A nanobody against a clostridial prephenate dehydrogenase

The target is prephenate dehydrogenase from Clostridia, an enzyme of tyrosine biosynthesis; the sequence may cover just one domain. The site is a mostly helical patch combining hydrophobic and charged side chains.

Target sequence: MLRTPKDTFHLKGHSTYLYELICTVPDRPGSIALITGLLGEEEINISDLEILRIREGEGGTIRLGFKTEREVERAFQVLCKADIAVKRRR

Starting nanobody, 115 residues: QVQLVESGGGLVQAGGSLRLSCAASGFTRPINLMAWYRQAPGKEREWVAAIIRITGSTKYADSVKGRFTISRDNAKNTVYLQMNSLKPEDTAVYYCYVLRGGDYWGQGTQVTVSA

Modelled complex:
């Protein structure tokens, strides 16, 4: 671990965005489409989307990245209003 | 101009039923998410139920499962809350909520359940 931390991200294979949400969704058709549709209807731009894991029959964990705090806070409120399991990662 | 108009509140004895309605007008695009919230005196507004048009999904707070049913009439842009087996603890102002290009709230309808 010899990189200079002041100039770059830590190299752990993680997101480059400061503002992130973690969603837990059922492993069913349309779960991702529901999330992206709701956020799109509210004109919230999703800057990054990563499926972190999918387990048989258990659903998946989705990370959403945003460029601004305003965007992540609004996205959080929207997903909560739809009773989607979501947590602020940062 | 967007409007949410609630109706159907009132005074009812414990064990009784009420049906709340919320007519949404002035929206130019289909509404995907409609919900009911409630607020008892001295308490924070709490989520009660939601219905999502695209998936047909309904969801309920644990305190109302099996007693309340949310439904909607897409042609009328109207959401309903059928409240059965009412308890004094259900006494609150009930608010309609719509998410479509922002947050929209009704002015609320009072539900009072007497012992």
């Amino acid at each position: 671990m010899l990189r200079t931390p002041k100039d770059t991200f830590h190299l752990k294979g993680h997101s480059t965005y400061l503002y992130e949400l973690i969603c837990t969704v059922p492993d069913r058709p349309g779960s991702i489409a529901l999330i992206t549709g709701l956020l799109g209807e509210e004109e919230i731009n999703i800057s990054d989307l990563e499926i972190l894991r999918i387990r048989e029959g258990e659903g998946g964990t989705i990370r959403l990245g945003f460029k601004t705090e305003r965007e992540v806070e609004r996205a959080f409120q929207v997903l909560c209003k739809a009773d989607i399991a979501v947590k602020r990662r940062r | 101009q967007v409007q949410l108009v609630e109706s159907g509140g009132g005074l009812v004895q414990a064990g009784g039923s009420l049906r709340l309605s919320c007519a949404a007008s002035g929206f130019t695009r289909p509404i995907n998410l409609m919900a009911w919230y409630r607020q008892a005196p001295g308490k924070e507004r709490e989520w009660v139920a939601a219905i999502i048009r695209i998936t047909g999904s309904t969801k309920y707070a644990d305190s109302v499962k099996g007693r309340f049913t949310i439904s909607r009439d897409n042609a009328k842009n109207t959401v309903y809350l059928q409240m059965n087996s009412l308890k004094p603890e259900d006494t609150a102002v009930y608010y309609c909520y719509v998410l479509r290009g922002g947050d929209y709230w009704g002015q609320g309808t009072q539900v009072t359940v007497s012992a």

Numbering is sequential along each chain, with no antibody scheme. On the target, the helices contribute A33, L34, G37, L38, E41, E42, R74, V78, K81 and A82, and loops add E43 and D83. Every mutation is in the binder. No binding was measured; all structures and outcomes are computed predictions.

The first step is G101N in CDR3, where the glycine backbone hydrogen-bonds to target E42. In this variant, predicted recognition of the target is far poorer than in the starting design. No reliable pose emerges, perhaps because asparagine disturbs a loop shape that glycine adopts easily.

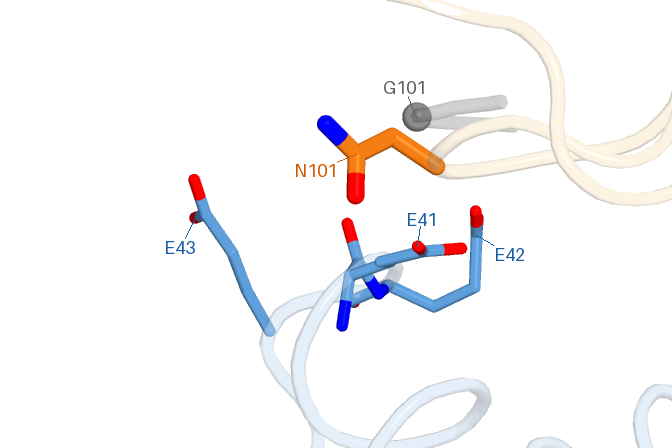
G101N overlaid on the earlier pose near target E41, E42 and E43, with old side chains gray, new ones orange and target residues blue. Here and below, any dashes link polar atoms that lie close in one sampled model; the discussion ignores those that don't recur across predictions.

R53H/I54V changes two CDR2 residues that have no lasting target contact. The calculations indicate that the pair favors complex formation, making this the best design so far. Neither new residue holds a contact either. Elsewhere, binder R29 gains a salt bridge to target E43, and binder N32 hydrogen-bonds to target E42 and the L38 backbone. Binder K59 loses its hydrogen bond to target D83, and binder D103 its bridge to target K81. The effect seems indirect and cannot be assigned to either mutation. Both are carried forward.

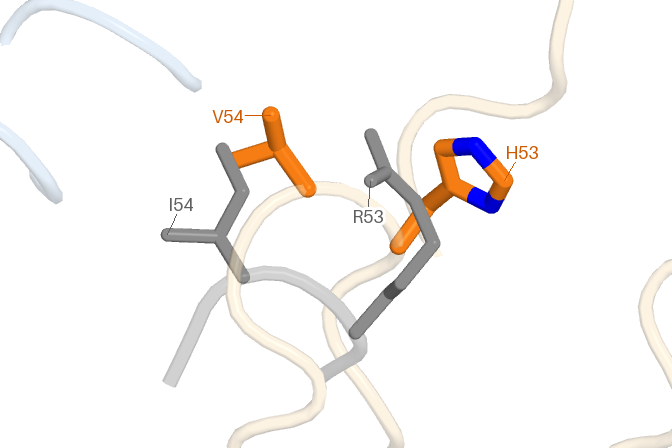
R53H/I54V, with no target residue close enough to draw.

R100K replaces a CDR3 arginine that forms salt bridges with target E41 and E42 and hydrogen-bonds to the E41 backbone. The interface is predicted to bind worse. Lysine only grazes those glutamates, and the bridge from binder R29 to target E43 disappears. Charge alone seems insufficient: arginine's broad guanidinium group can engage several acceptors at once.

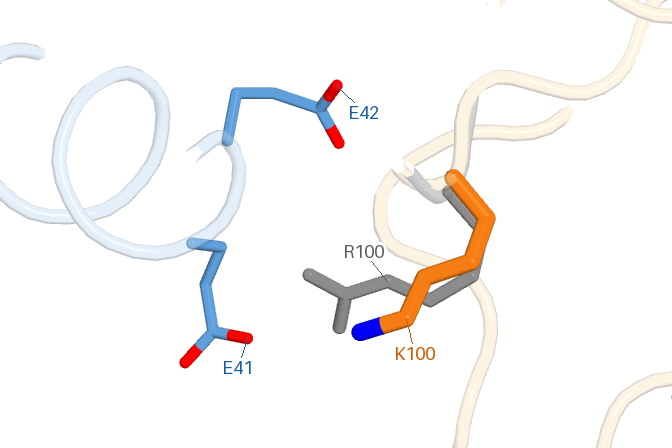
R100K beside target E41 and E42.

N32S shortens a CDR1 residue that rests against target E41 and hydrogen-bonds to E42 and the L38 backbone. The mutation raises predicted affinity and joins the best design so far. Serine keeps the bond to E42 and packs against it. Binder H53 now hydrogen-bonds to target E41 and binder V54 meets target G37, although binder I52 leaves target L38 and binder R100 loses its E41 salt bridge. The smaller side chain may let CDR2 settle against the helix.

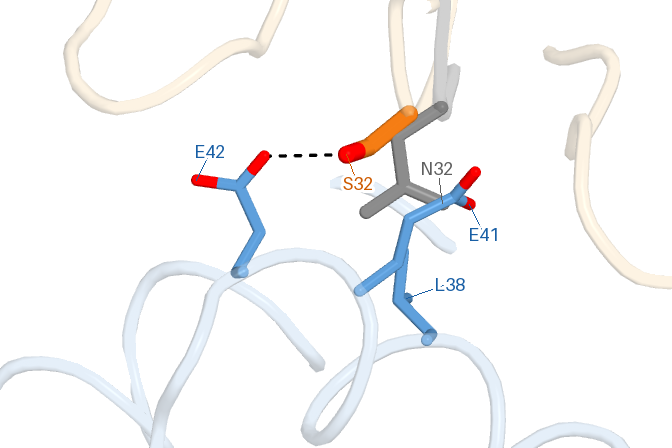
N32S with target L38, E41 and E42.

Y97I replaces the CDR3 tyrosine lying against target K81. Modelled recognition is far poorer than in the best design so far. Isoleucine finds no stable contact, the pose shifts, and binder Y37, L99 and R100 lose contacts with target K81 or E42. A flat ring probably supports the long lysine side chain better than a short, branched group.

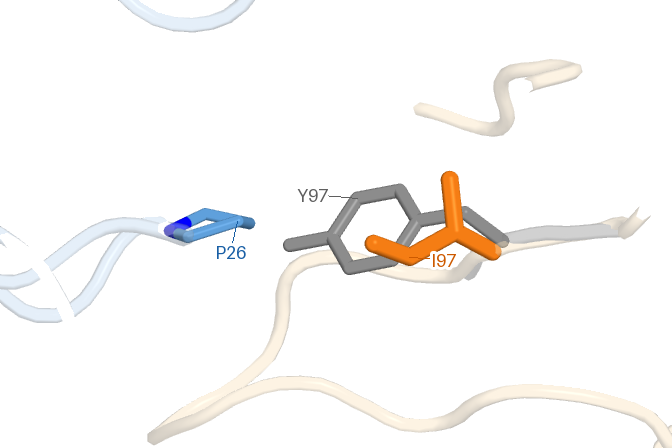
Y97I near target P26, with the old binder overlaid on the new pose.

I52E/L99D puts acids at two hydrophobic positions: I52 in CDR2 touches target L34 and A82, and L99 in CDR3 touches target E42 and V78. The calculations indicate that this strongly disfavors complex formation. No dependable pose remains. Either charge could be costly to bury against nonpolar surface.

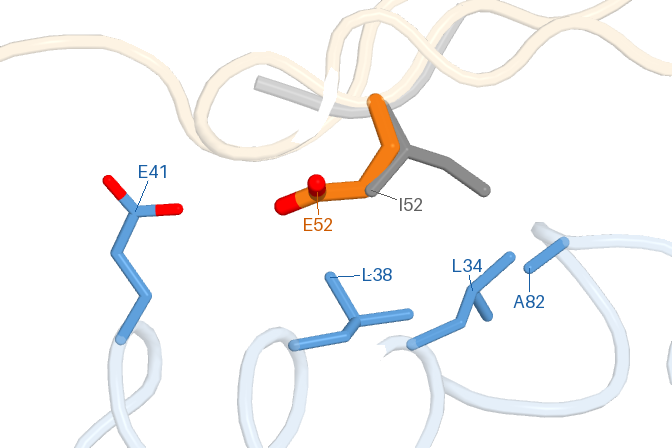
I52E overlaid on the earlier pose near target L34, L38, E41 and A82.

L99E changes only the leucine against target E42 and V78. This interface is predicted to bind far worse, with no trustworthy pose. Glutamate likely sacrifices hydrophobic packing on V78 while bringing a like charge toward E42.

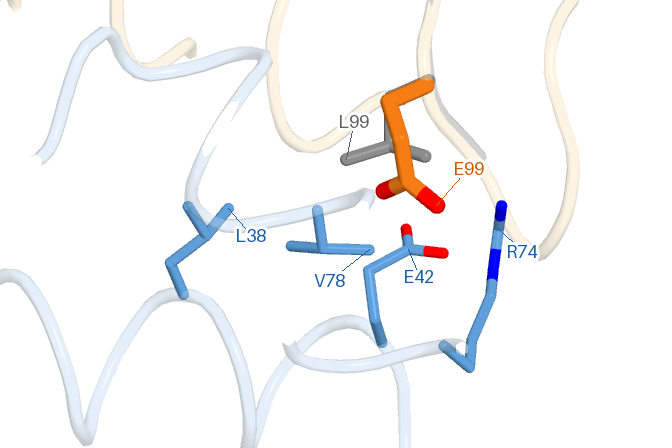
L99E on the earlier pose, among target L38, E42, R74 and V78.

S32F/D103G replaces the serine bonded to target E42 and the CDR3 aspartate paired with target R74. Expected affinity falls sharply, and the binder's placement becomes uncertain. Phenylalanine may crowd the helix and glycine cannot form the salt bridge, but their effects are not separated.

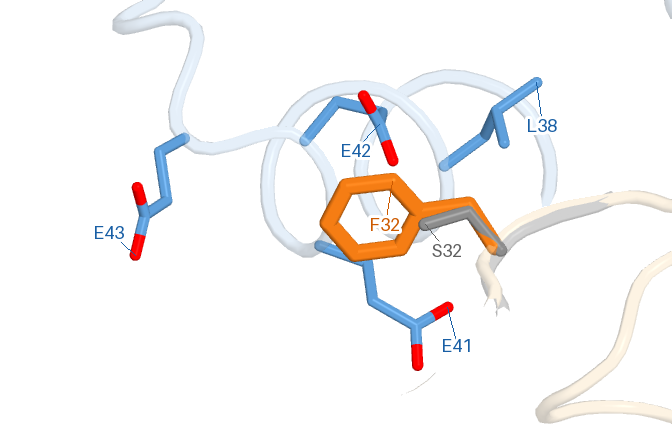
S32F on the earlier pose, near target L38, E41, E42 and E43.

L33Y/L99N alters the CDR1 leucine that touches target L38, K81 and A82, along with the leucine against target E42 and V78. Predicted recognition is far poorer, without a convincing pose. Tyrosine may be too large for its space, asparagine too polar, or both.

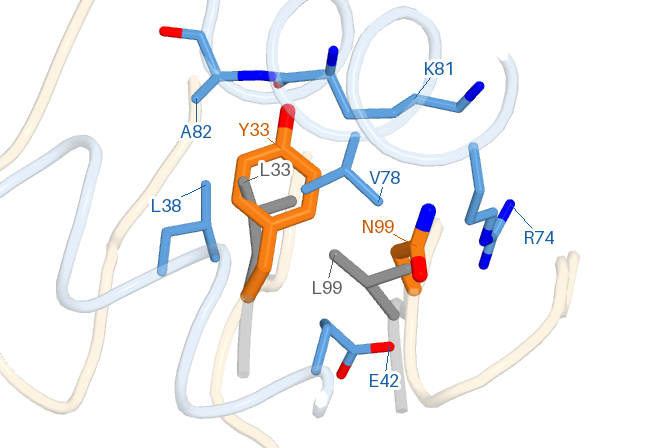
L33Y/L99N on the earlier pose, with target L38, E42, R74, V78, K81 and A82.

R29H/L99H changes the CDR1 arginine paired with target E43 and, again, the leucine on target E42 and V78. Complex formation is computed to be strongly disfavored, and no pose is well defined. Mostly neutral histidine is plausibly a poor substitute for either a long cation or an aliphatic group.

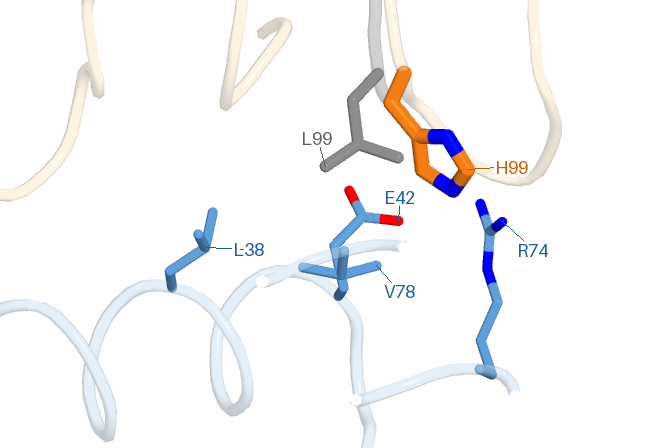
L99H on the earlier pose, beside target L38, E42, R74 and V78.

L99Q puts a neutral amide in place of the leucine contacting target E42 and V78. The interface is predicted to bind far worse and has no reliable pose. Charge repulsion therefore seems unable to explain L99E fully; losing leucine's nonpolar shape fits both results.

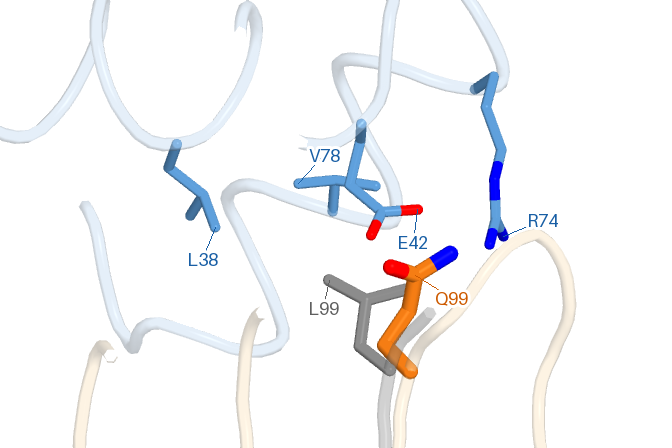
L99Q on the earlier pose, facing target L38, E42, R74 and V78.

S32D replaces the hydroxyl that hydrogen-bonds to target E42 with a carboxylate. It greatly lowers predicted affinity, leaving the pose unresolved. Aspartate normally cannot donate that bond and is probably repelled by target E41 and E42.

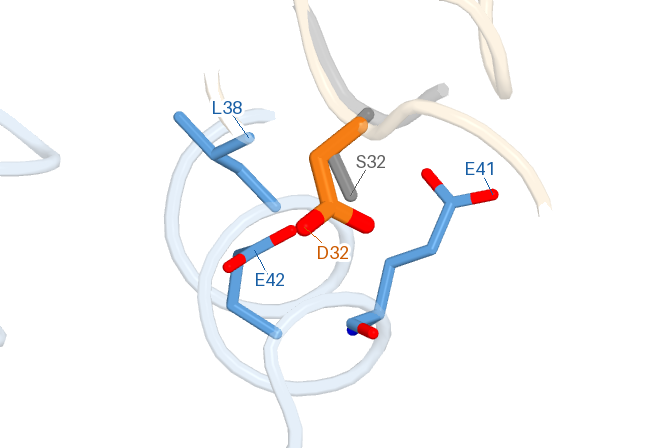
S32D on the earlier pose, next to target L38, E41 and E42.

S32R places a positive charge at the same contact with target E42. Modelled recognition is again far poorer, with no credible pose. Despite its complementary charge, arginine may simply not fit. The series suggests that position 32 needs a small, neutral hydrogen-bond donor.

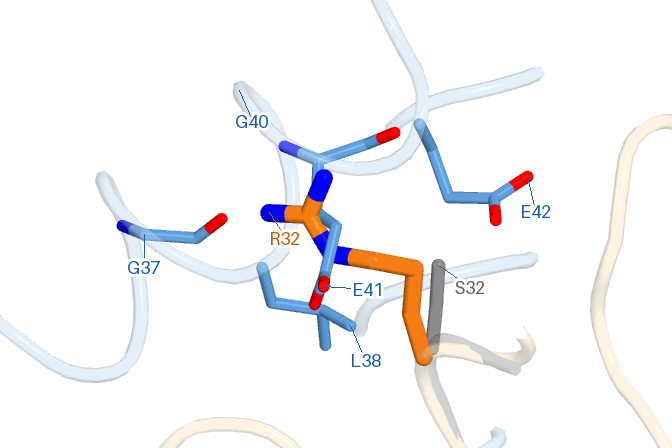
S32R on the earlier pose, near target G37, L38, G40, E41 and E42.

G101K/G102Q changes two CDR3 glycines, the first bonded through its backbone to target E42, the second just brushing target E42 and R74. The calculations indicate that the pair disfavors complex formation. Yet K101 makes backbone hydrogen bonds to E42 and R74, and both it and binder R100 form salt bridges with target E43, while Q102 stays marginal. These contacts do not explain the decline; losing glycine's backbone freedom might, as with G101N.

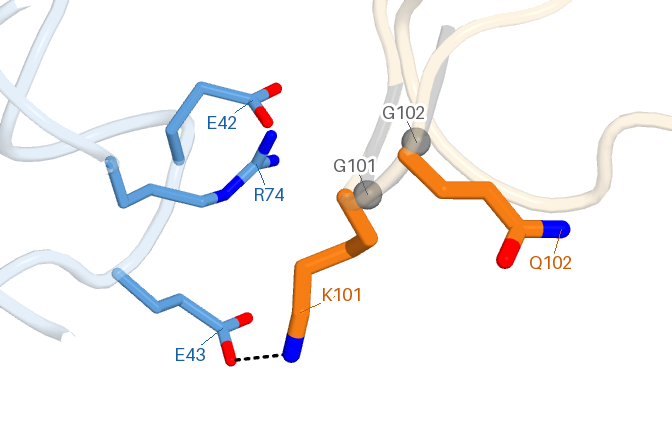
G101K/G102Q with target E42, E43 and R74.

A50P changes a CDR2 alanine that scarcely reaches target K81. The interface is predicted to bind worse. Proline packs against target A82, while binder K59 trades its A82 contact for a hydrogen bond to the target D83 backbone. Binder W47 loses its bond to the target K81 backbone. Proline may strain the strand that carries it.

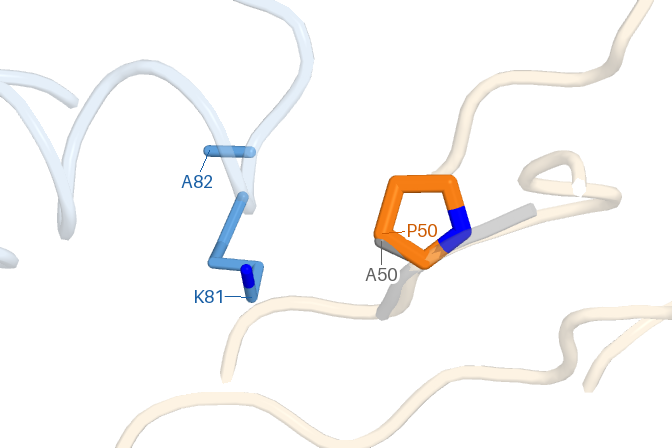
A50P beside target K81 and A82.

L99F/R100F puts aromatic rings in place of the leucine on target E42 and V78 and the arginine bonded to target E41 and E42. Expected affinity drops steeply, and no pose is dependable. Position 100 loses its charge and position 99 may be overfilled, so this does not show whether phenylalanine alone is tolerated at 99.

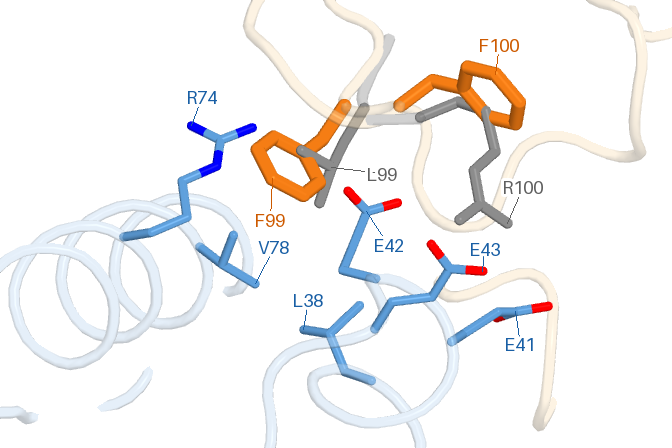
L99F/R100F on the earlier pose, among target L38, E41, E42, E43, R74 and V78.

A50I enlarges the alanine at the edge of target K81. Predicted recognition is about equal to that of the best design so far, which keeps its alanine. Isoleucine packs against target A82, binder K59 hydrogen-bonds to the target A82 and D83 backbones, and binder L99 reaches target K81. However, binder Y37 loses its packing on K81, W47 its bond to K81, and I52 its contact with A82. The trades appear to cancel. Since both position 50 variants lose the W47 bond, that loss alone is unlikely to explain proline's cost.

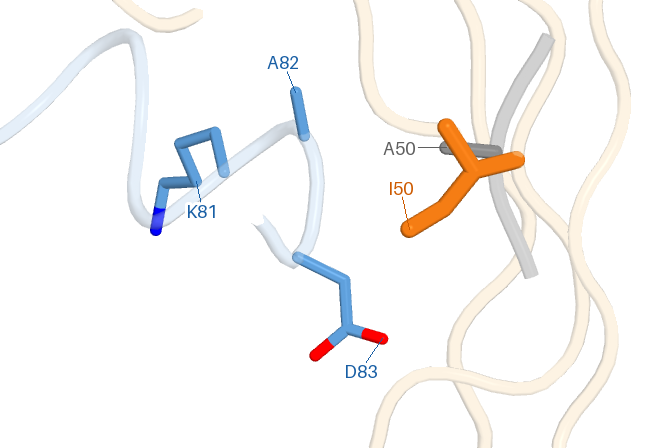
A50I with target K81, A82 and D83.

The best design overall carries N32S/R53H/I54V. It has a confidently modelled interface and is predicted to bind far better than the start.

Final sequence: QVQLVESGGGLVQAGGSLRLSCAASGFTRPISLMAWYRQAPGKEREWVAAIIHVTGSTKYADSVKGRFTISRDNAKNTVYLQMNSLKPEDTAVYYCYVLRGGDYWGQGTQVTVSA

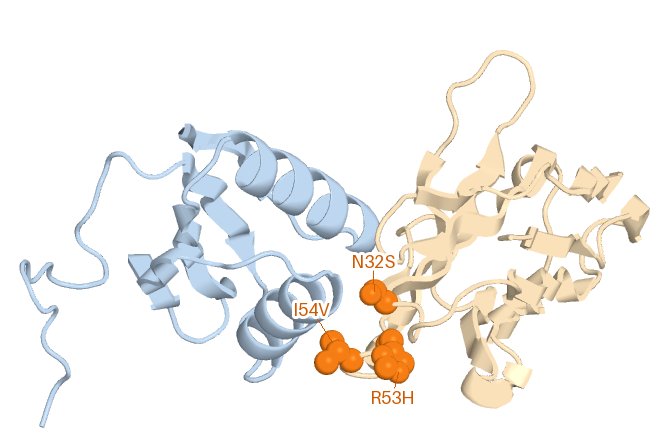
The final complex, with the target pale blue, the binder pale orange and side chains that differ from the start as orange spheres.

The predictions favor a binder that covers this target's hydrophobic patch and pairs with the charges around it. The clearest preferences are binder L99 against target V78 and E42, Y97 against target K81, R100 at target E41 and E42, a small neutral donor such as S32 at target E42, and glycine at 101.

Binder L33 and I52 supply nonpolar packing across target L34, L38 and A82, while binder R29 and D103 pair with target E43 and R74. These four were only mutated alongside other residues, so their individual importance is less certain. The same holds for binder H53 and V54, which meet target E41 and G37.

The predictions argue against polar or acidic residues at binder position 99, bulk or charge at 32, isoleucine at 97, lysine at 100 and proline at 50. They also suggest that an extra salt bridge is no guarantee of improvement, and that fit matters as much as complementary charge.